# Comparing antibody Fv variants against a response regulator

The target is a response regulator from Alphaproteobacteria: MRVLIVEDEIMVAMLVEDLLTDLGCDVTGPAVSAETAVEAARSELVDFALLDVNLDGGTSFAAADVLRERGVPFAFVTGYGDQGVRPDLRDAPILSKPVDPRQLARTIAAAR

The starting Fv, numbered sequentially along each chain (prefixed H: and L:, with target residues unprefixed), is: VH: QVQLVQSGAEVKKPGSSVKVSCKASGYTSIYYLISWVRQAPGQGLEYLGIITSYGRRTNYNEKFKGRVTITADKSTSTAYMELSSLRSEDTAVYYCARIELEYGPGGGYSFVWGQGTMVTVSS VL: DVVMTQSPLSLPVTLGQPASISCRSSQSLLSSDGNILLYWFQQRPGQSPRRLIYKASNRSSGVPDRFSGSGSGTDFTLKISRVEAEDVGVYYCMQSDSFPITFGQGTKLEIK

The predicted pose of the binder on its target:
């Protein structure tokens, strides 16, 4: 399973990559800004995306819109619950930081 | 509360290698990093590298280009740092630091430091 | 690499007087989630460092309230309102925004 990570905090990205690799995923990214997230969402061949809500230069919502148009499932990661997620995107899974390995595993399994 | 216990002091000859261990005891989170930092006598702190708790991701300070290898054994809660091709300039106290993500309004990264390991490189 | 510049490097202070240490980063340490990835450590003589301040302004547990941190973006300050004998040591700022993790040069606080 090919997974795009969108996360601007280097240590968080590093931990999430390690967890996804342990789950047997191939990791692309991290994309660290709103602009690069959209570019990666448009161009990368991925089966799933894990999106931090807030990025350098904006949010990941435009990237989420691109992924949805492409039919690629995604989940958000946030430190503040669902309050920062655009209402029409709240049907996507929302994971709390720090990412629970069991919750991540279930989210990945559900996307397969 | 986590405590980090490092291996004992080492005296090494130039051109040899040293491997320092860092064992965590007490409460252990599944979500942490171990960083290695050194301090030459009378000098400041210098980052060597970092590893994830599962041992699969590392970052190394490019200054040390290939001389530093960091590993982790999650089953023993122990991380290791090996420095090869030792020079007298590598004489320093070597620290491990455990970094955990903190959540909440005051969140960020917690840092817990080991006691340090003196490595002396002399001819 | 993000350069961290401390001033002063040597700080002799009379007991009971205030002390102030400046740290400047070569780039902003503000993450997209609003976290300031700037830390202050204290290293007493013969000891390992300990965290004093995280996220620029938050005191670690057990740190006296005479220590305070402030700043934003690239300019940060550690203040000690009334220096005590136990405050002798070297103080470091550190950034965790970018690899490699970098420290300021250290400020040696001494009682004169």
């Amino acid at each position: 399973m090919r997974v795009l990570i969108v996360e601007d905090e280097i240590m968080v990205a590093m931990l999430v990559e390690d967890l996804l690799t342990d789950l047997g995923c191939d990791v692309t990214g991290p994309a660290v800004s709103a602009e690069t997230a959209v570019e990666a969402a448009r161009s990368e061949l991925v089966d799933f995306a894990l999106l931090d809500v807030n990025l350098d230069g904006g949010t990941s919502f435009a990237a989420a819109d691109v992924l949805r148009e492409r039919g690629v499932p995604f989940a958000f990661v946030t430190g503040y619950g669902d309050q920062g997620v655009r209402p029409d995107l709240r049907d996507a899974p929302i994971l709390s930081k720090p990412v629970d390995p069991r919750q991540l595993a279930r989210t990945i399994a559900a996307a397969r | 509360q986590v405590q980090l216990v490092q291996s004992g002091a080492e005296v090494k000859k130039p051109g040899s290698s040293v491997k320092v261990s860092c064992k965590a005891s007490g409460y252990t989170s599944i979500y942490y990093l171990i960083s290695w930092v050194r301090q030459a006598p009378g000098q400041g702190l210098e980052y060597l590298g970092i590893i994830t708790s599962y041992g699969r991701r590392t970052n190394y300070n490019e200054k040390f280009k290939g001389r530093v290898t960091i590993t982790a054994d999650k089953s023993t809660s122990t991380a290791y740092m090996e420095l090869s091709s030792l020079r007298s300039e590598d004489t320093a106290v070597y620290y491990c630091a455990r970094i955990e993500l903190e959540y909440g309004p005051g969140g960020g990264y917690s840092f817990v430091w080991g006691q340090g390991t003196m490595v002396t490189v002399s001819s | 690499d993000v350069v961290m510049t401390q001033s002063p490097l040597s700080l002799p202070v009379t007991l009971g007087q205030p002390a102030s240490i400046s740290c400047r980063s070569s780039q902003s340490l503000l993450s997209s989630d609003g976290n300031i990835l700037l830390y202050w450590f204290q290293q007493r003589p013969g000891q390992s460092p300990r965290r004093l301040i995280y996220k620029a302004s938050n005191r670690s547990s057990g740190v006296p309230d005479r220590f305070s941190g402030s700043g934003s973006g690239t300019d940060f300050t550690l203040k000690i309102s009334r220096v005590e004998a136990e405050d002798v040591g070297v103080y470091y700022c550190m950034q965790s925004d970018s690899f490699p993790i970098t420290f300021g040069q250290g400020t040696k606080l001494e009682i004169k």

All structures and outcomes here are computed predictions, untested by experiment.

## 1. H:Y32R, H:R57N and H:Y103F

Should this design bind worse than the starting sequence? Yes, it is predicted to. In CDR-H2, H:R57 forms a salt bridge with E17 and a hydrogen bond with T21; the shorter, neutral asparagine reaches M14 instead. H:R32 loses a faint L15 contact, and H:F103 trades K97 for V12. The lost bridge is a plausible cause, though not isolated.

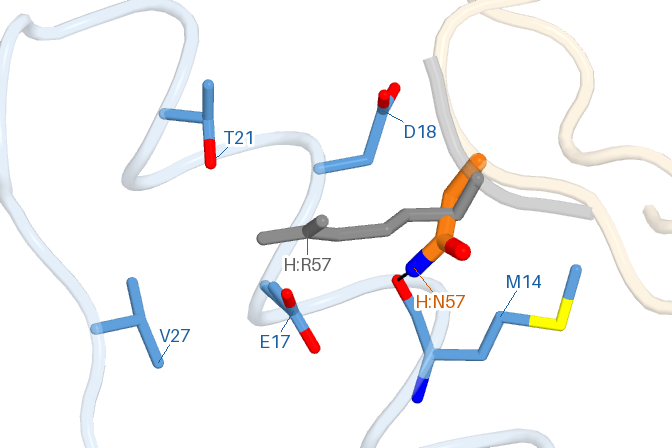
H:R57N near M14, E17 and T21, with the old side chain gray, the new orange and target residues blue. Dashes in these pictures mark polar contacts in a single prediction; a bond that most other predictions lack is treated as absent in the text.

## 2. H:G55N, H:Y103W and L:D33H

Are these replacements a help, a hindrance or neither? A large predicted hindrance. In CDR-L1, histidine gives up L:D33's salt bridge to K97 and hydrogen bond to N54. H:W103 also leaves K97, and H:R56 loses its D22 bridge. New hydrogen bonds from H:N55 to D18 and T21 apparently cannot compensate.

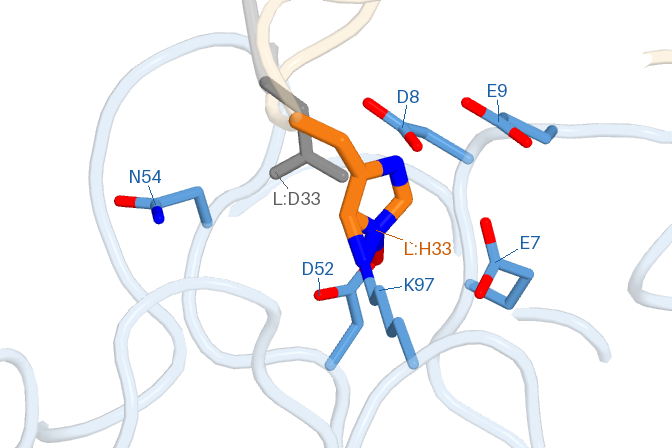
L:D33H beside D52, N54 and K97.

## 3. H:Y32I

Would H:Y32I mature affinity? No, predicted affinity stays flat. Tyrosine and isoleucine both merely graze L15, suggesting that this CDR-H1 side chain contributes little.

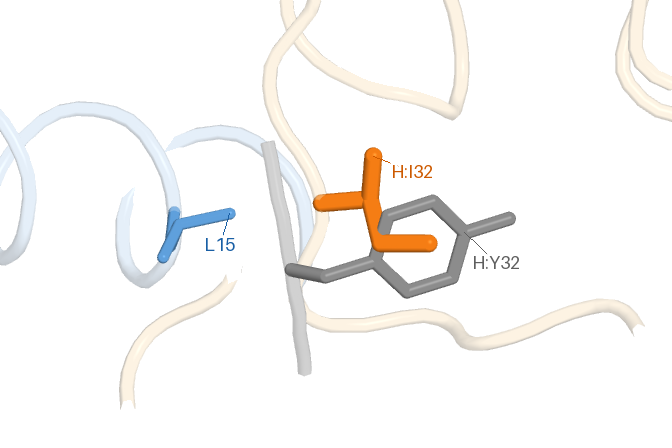
H:Y32I next to L15.

## 4. H:T52V

Should we expect H:T52V to weaken binding? Yes, it ranks below the parent sequence. Valine has nearly threonine's shape and still rests against M14 and D18, but cannot hydrogen-bond to D18. That points to the hydroxyl as the useful feature.

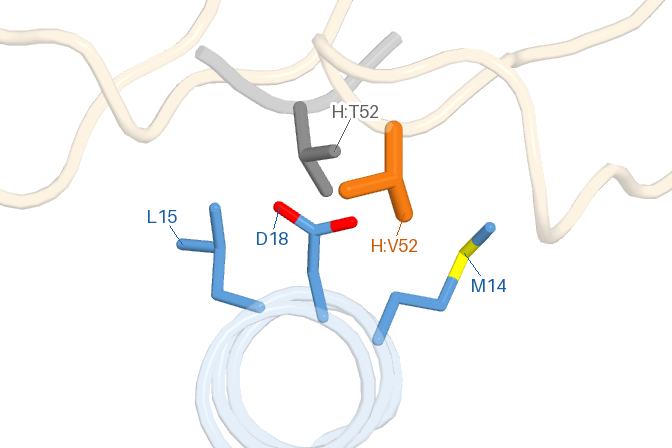
H:T52V with M14, L15 and D18.

## 5. H:Y103N, H:Y109R and L:S31D

What is the verdict on this trio? Neither help nor hindrance, by prediction. In CDR-H3, H:R109 keeps the M11 contact and adds a salt bridge to E9, while H:N103 gives up most of its packing. L:D31 puts a negative charge beside E9, where serine offers a hydrogen bond. Gains and losses may cancel.

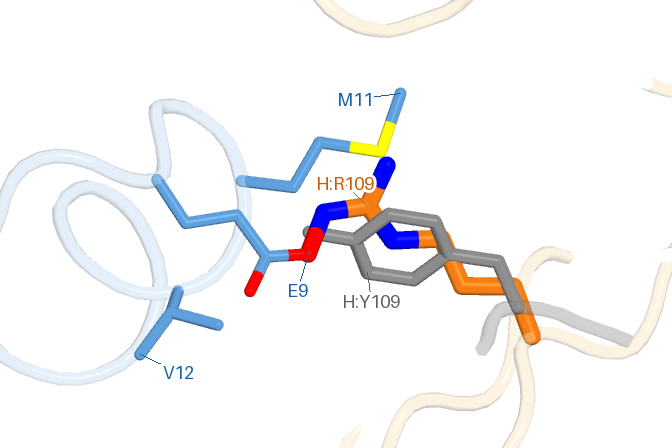
H:Y109R among E9, M11 and V12.

## 6. H:Y54K, L:S96I and L:I101L

Do these replacements mature affinity? Yes, computed affinity improves, and this design becomes the parent sequence. H:K54 stays against D18 and adds a salt bridge to D22, suiting this acidic stretch of helix. In CDR-L3, L:I96 settles against M11, which serine only brushes, while L:L101 withdraws from it. Either new contact could contribute.

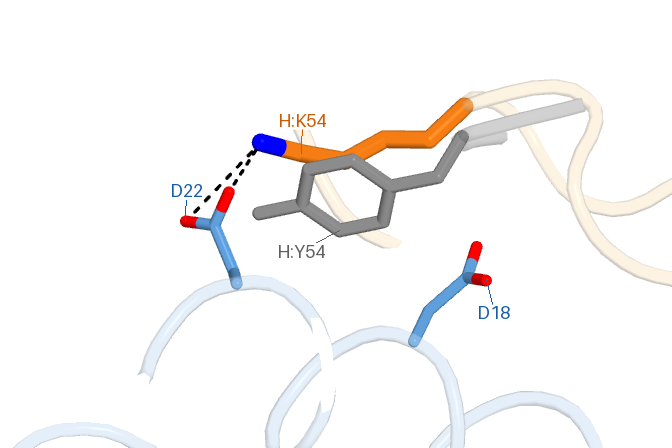
H:Y54K near D18 and D22, with the old binder overlaid on the new pose.

## 7. H:T52K, L:I96Y and L:D97M

Should this design bind less well than its parent sequence? Yes, it is predicted to be far worse. H:K52 gains salt bridges to E17 and D18, L:Y96 retains M11, and L:M97 stays marginal at I10, so the contacts do not explain the drop. Lysine or tyrosine may be too bulky here.

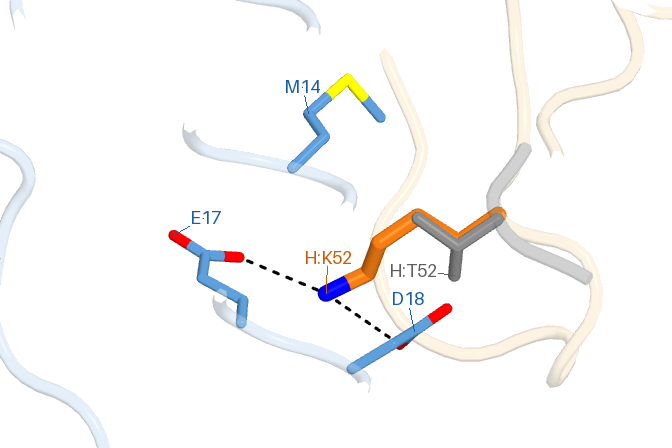
H:T52K beside M14, E17 and D18.

## 8. L:S32T

Does L:S32T help or hinder? Neither, really, in the prediction. Threonine retains a hydroxyl, the hydrogen bonds to D8 and the N54 backbone, and the packing against N54 and L55. Its extra methyl seems to add nothing.

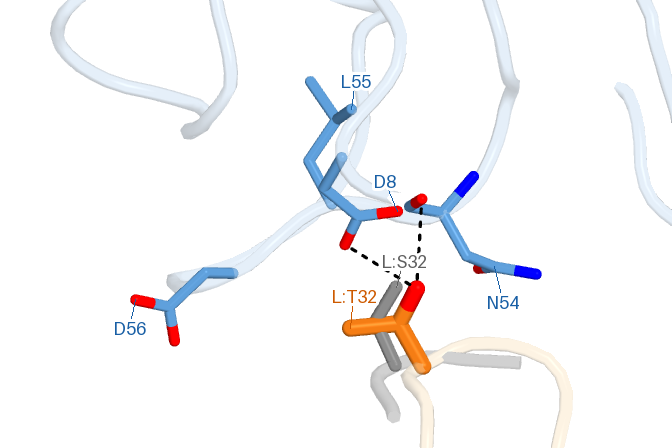
L:S32T with D8, N54 and L55.

## 9. H:K54R, L:D97G and L:F99D

Is this an affinity-maturing combination? No, modelled affinity is about level. H:R54 preserves the D22 bridge, and L:G97 remains peripheral. L:D99 abandons phenylalanine's contacts with I10 and M14, a loss perhaps offset by new heavy-chain packing against M11 and M14.

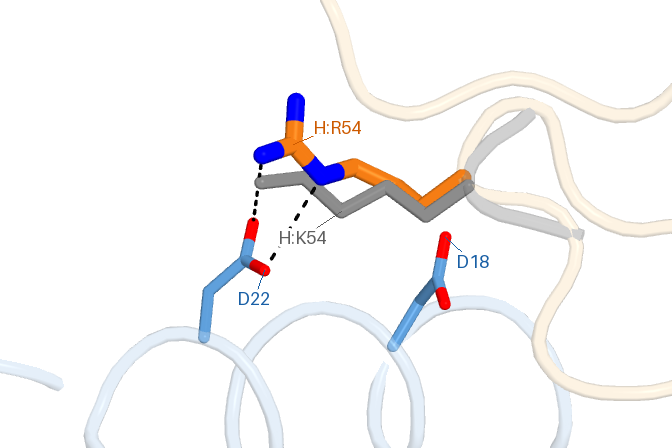
H:K54R alongside D18 and D22.

## 10. H:R56Y, H:Y109F and L:D33E

Should these replacements make binding worse? No, it is predicted to improve, and all three carry forward. Where H:R56 meets only T21, tyrosine lies across D18, T21 and D22 and hydrogen-bonds to D22. H:F109 exchanges a hydrogen bond for broader hydrophobic contact with M11, V12 and L15. L:E33 keeps the K97 bridge while clearing D8 and E9, which may ease repulsion.

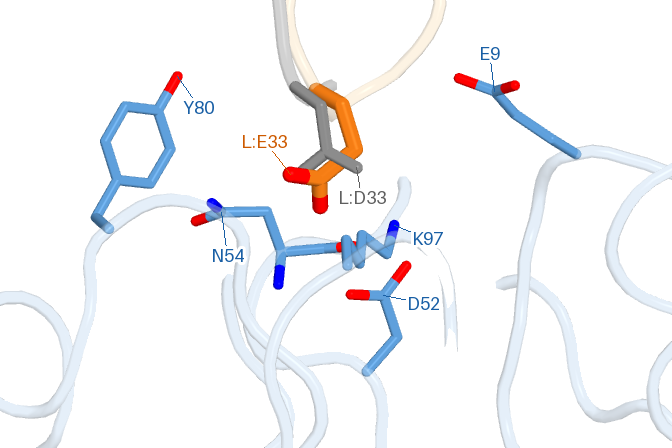
L:D33E amid E9, D52 and K97.

## 11. H:Y31T, H:Y56R and L:F99Y

Help, hindrance or neither for this set? A predicted hindrance. Restoring H:R56 shrinks its contact to T21 alone, and H:K54 loses hold of D18. The smaller H:T31 keeps L19 but loses L15, while L:Y99 packs as phenylalanine does. Reduced coverage of the helix is the likely cost.

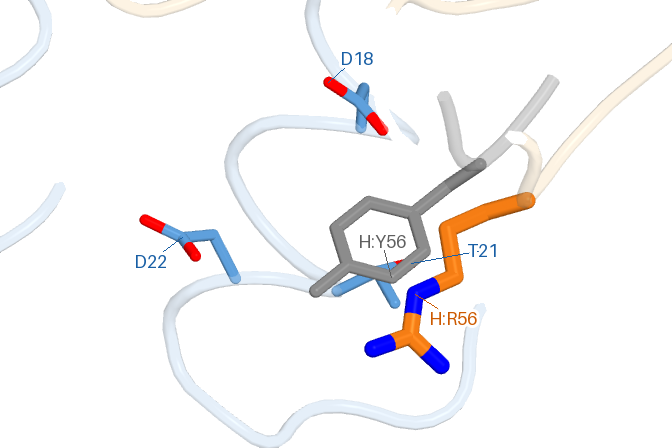
H:Y56R near D18, T21 and D22.

## 12. L:E33Q

Would L:E33Q raise affinity? No, it is expected to stay flat, so glutamate remains. Glutamine gives up the K97 salt bridge but avoids the like charge of D52 and hydrogen-bonds to D8, D52 and K97. A neutral polar network apparently serves equally well.

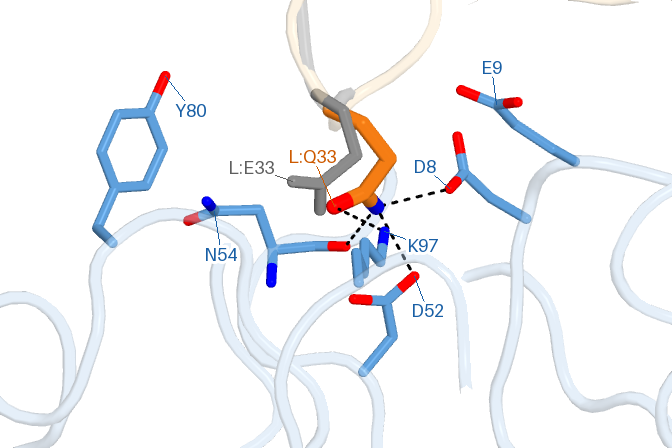
L:E33Q with D8, D52 and K97.

## 13. H:T52H, H:R57D and L:F99L

Should this design trail the parent sequence? Yes, predicted binding is much worse. H:D57 turns attraction to E17 into repulsion, H:H52 lacks threonine's hydrogen bond to D18, and L:L99 loses M14. The heavy-chain losses echo designs 1 and 4, though their shares cannot be separated.

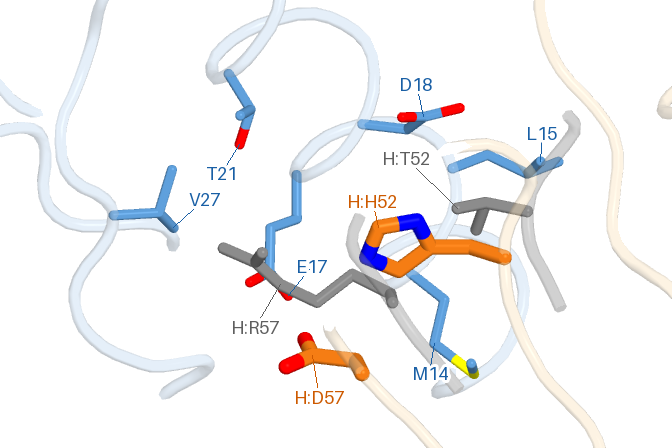
H:T52H and H:R57D beside M14, E17, D18 and T21.

## 14. H:Y31F

What is the verdict on H:Y31F? A predicted help, and it is kept. The CDR-H1 ring still meets L15 and L19 and now reaches V99 and P101. Shedding the hydroxyl probably suits this nonpolar patch, enough to outweigh the loss of H:K54's bridge to D22.

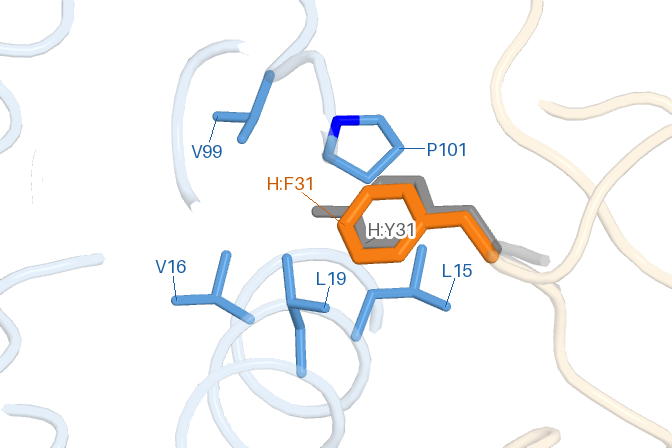
H:Y31F among L15, L19, V99 and P101.

## What this target wants

Design 14 ranks highest, with predicted binding far better than the start. It carries H:Y31F, H:Y54K, H:R56Y, H:Y109F, L:D33E, L:S96I and L:I101L.

Its sequence is: VH: QVQLVQSGAEVKKPGSSVKVSCKASGYTSIFYLISWVRQAPGQGLEYLGIITSKGYRTNYNEKFKGRVTITADKSTSTAYMELSSLRSEDTAVYYCARIELEYGPGGGFSFVWGQGTMVTVSS VL: DVVMTQSPLSLPVTLGQPASISCRSSQSLLSSEGNILLYWFQQRPGQSPRRLIYKASNRSSGVPDRFSGSGSGTDFTLKISRVEAEDVGVYYCMQIDSFPLTFGQGTKLEIK

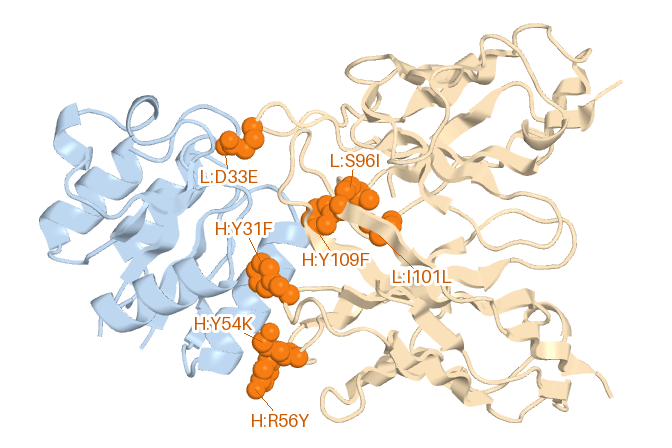
The final complex, with the target pale blue, the binder pale orange and side chains that differ from the start as orange spheres.

The predictions favor hydrophobic cover for M11, V12, L15 and L19. Phenylalanine at H:31 has the clearest support; H:F109 and L:I96 fit the pattern but arrive with other replacements.

Along the helix's acidic side, they favor a small hydroxyl-bearing residue at H:52 for D18 and, less certainly, arginine at H:57 for E17, a positive residue at H:54 and tyrosine at H:56. The loops around D8, N54 and K97 accept serine or threonine at L:32 and glutamate or glutamine at L:33.

The predictions argue against valine at H:52. Bulky residues there, asparagine or aspartate at H:57, and histidine at L:33 also look worth avoiding, though each appears only in combination. Extra salt bridges alone do not guarantee a better design.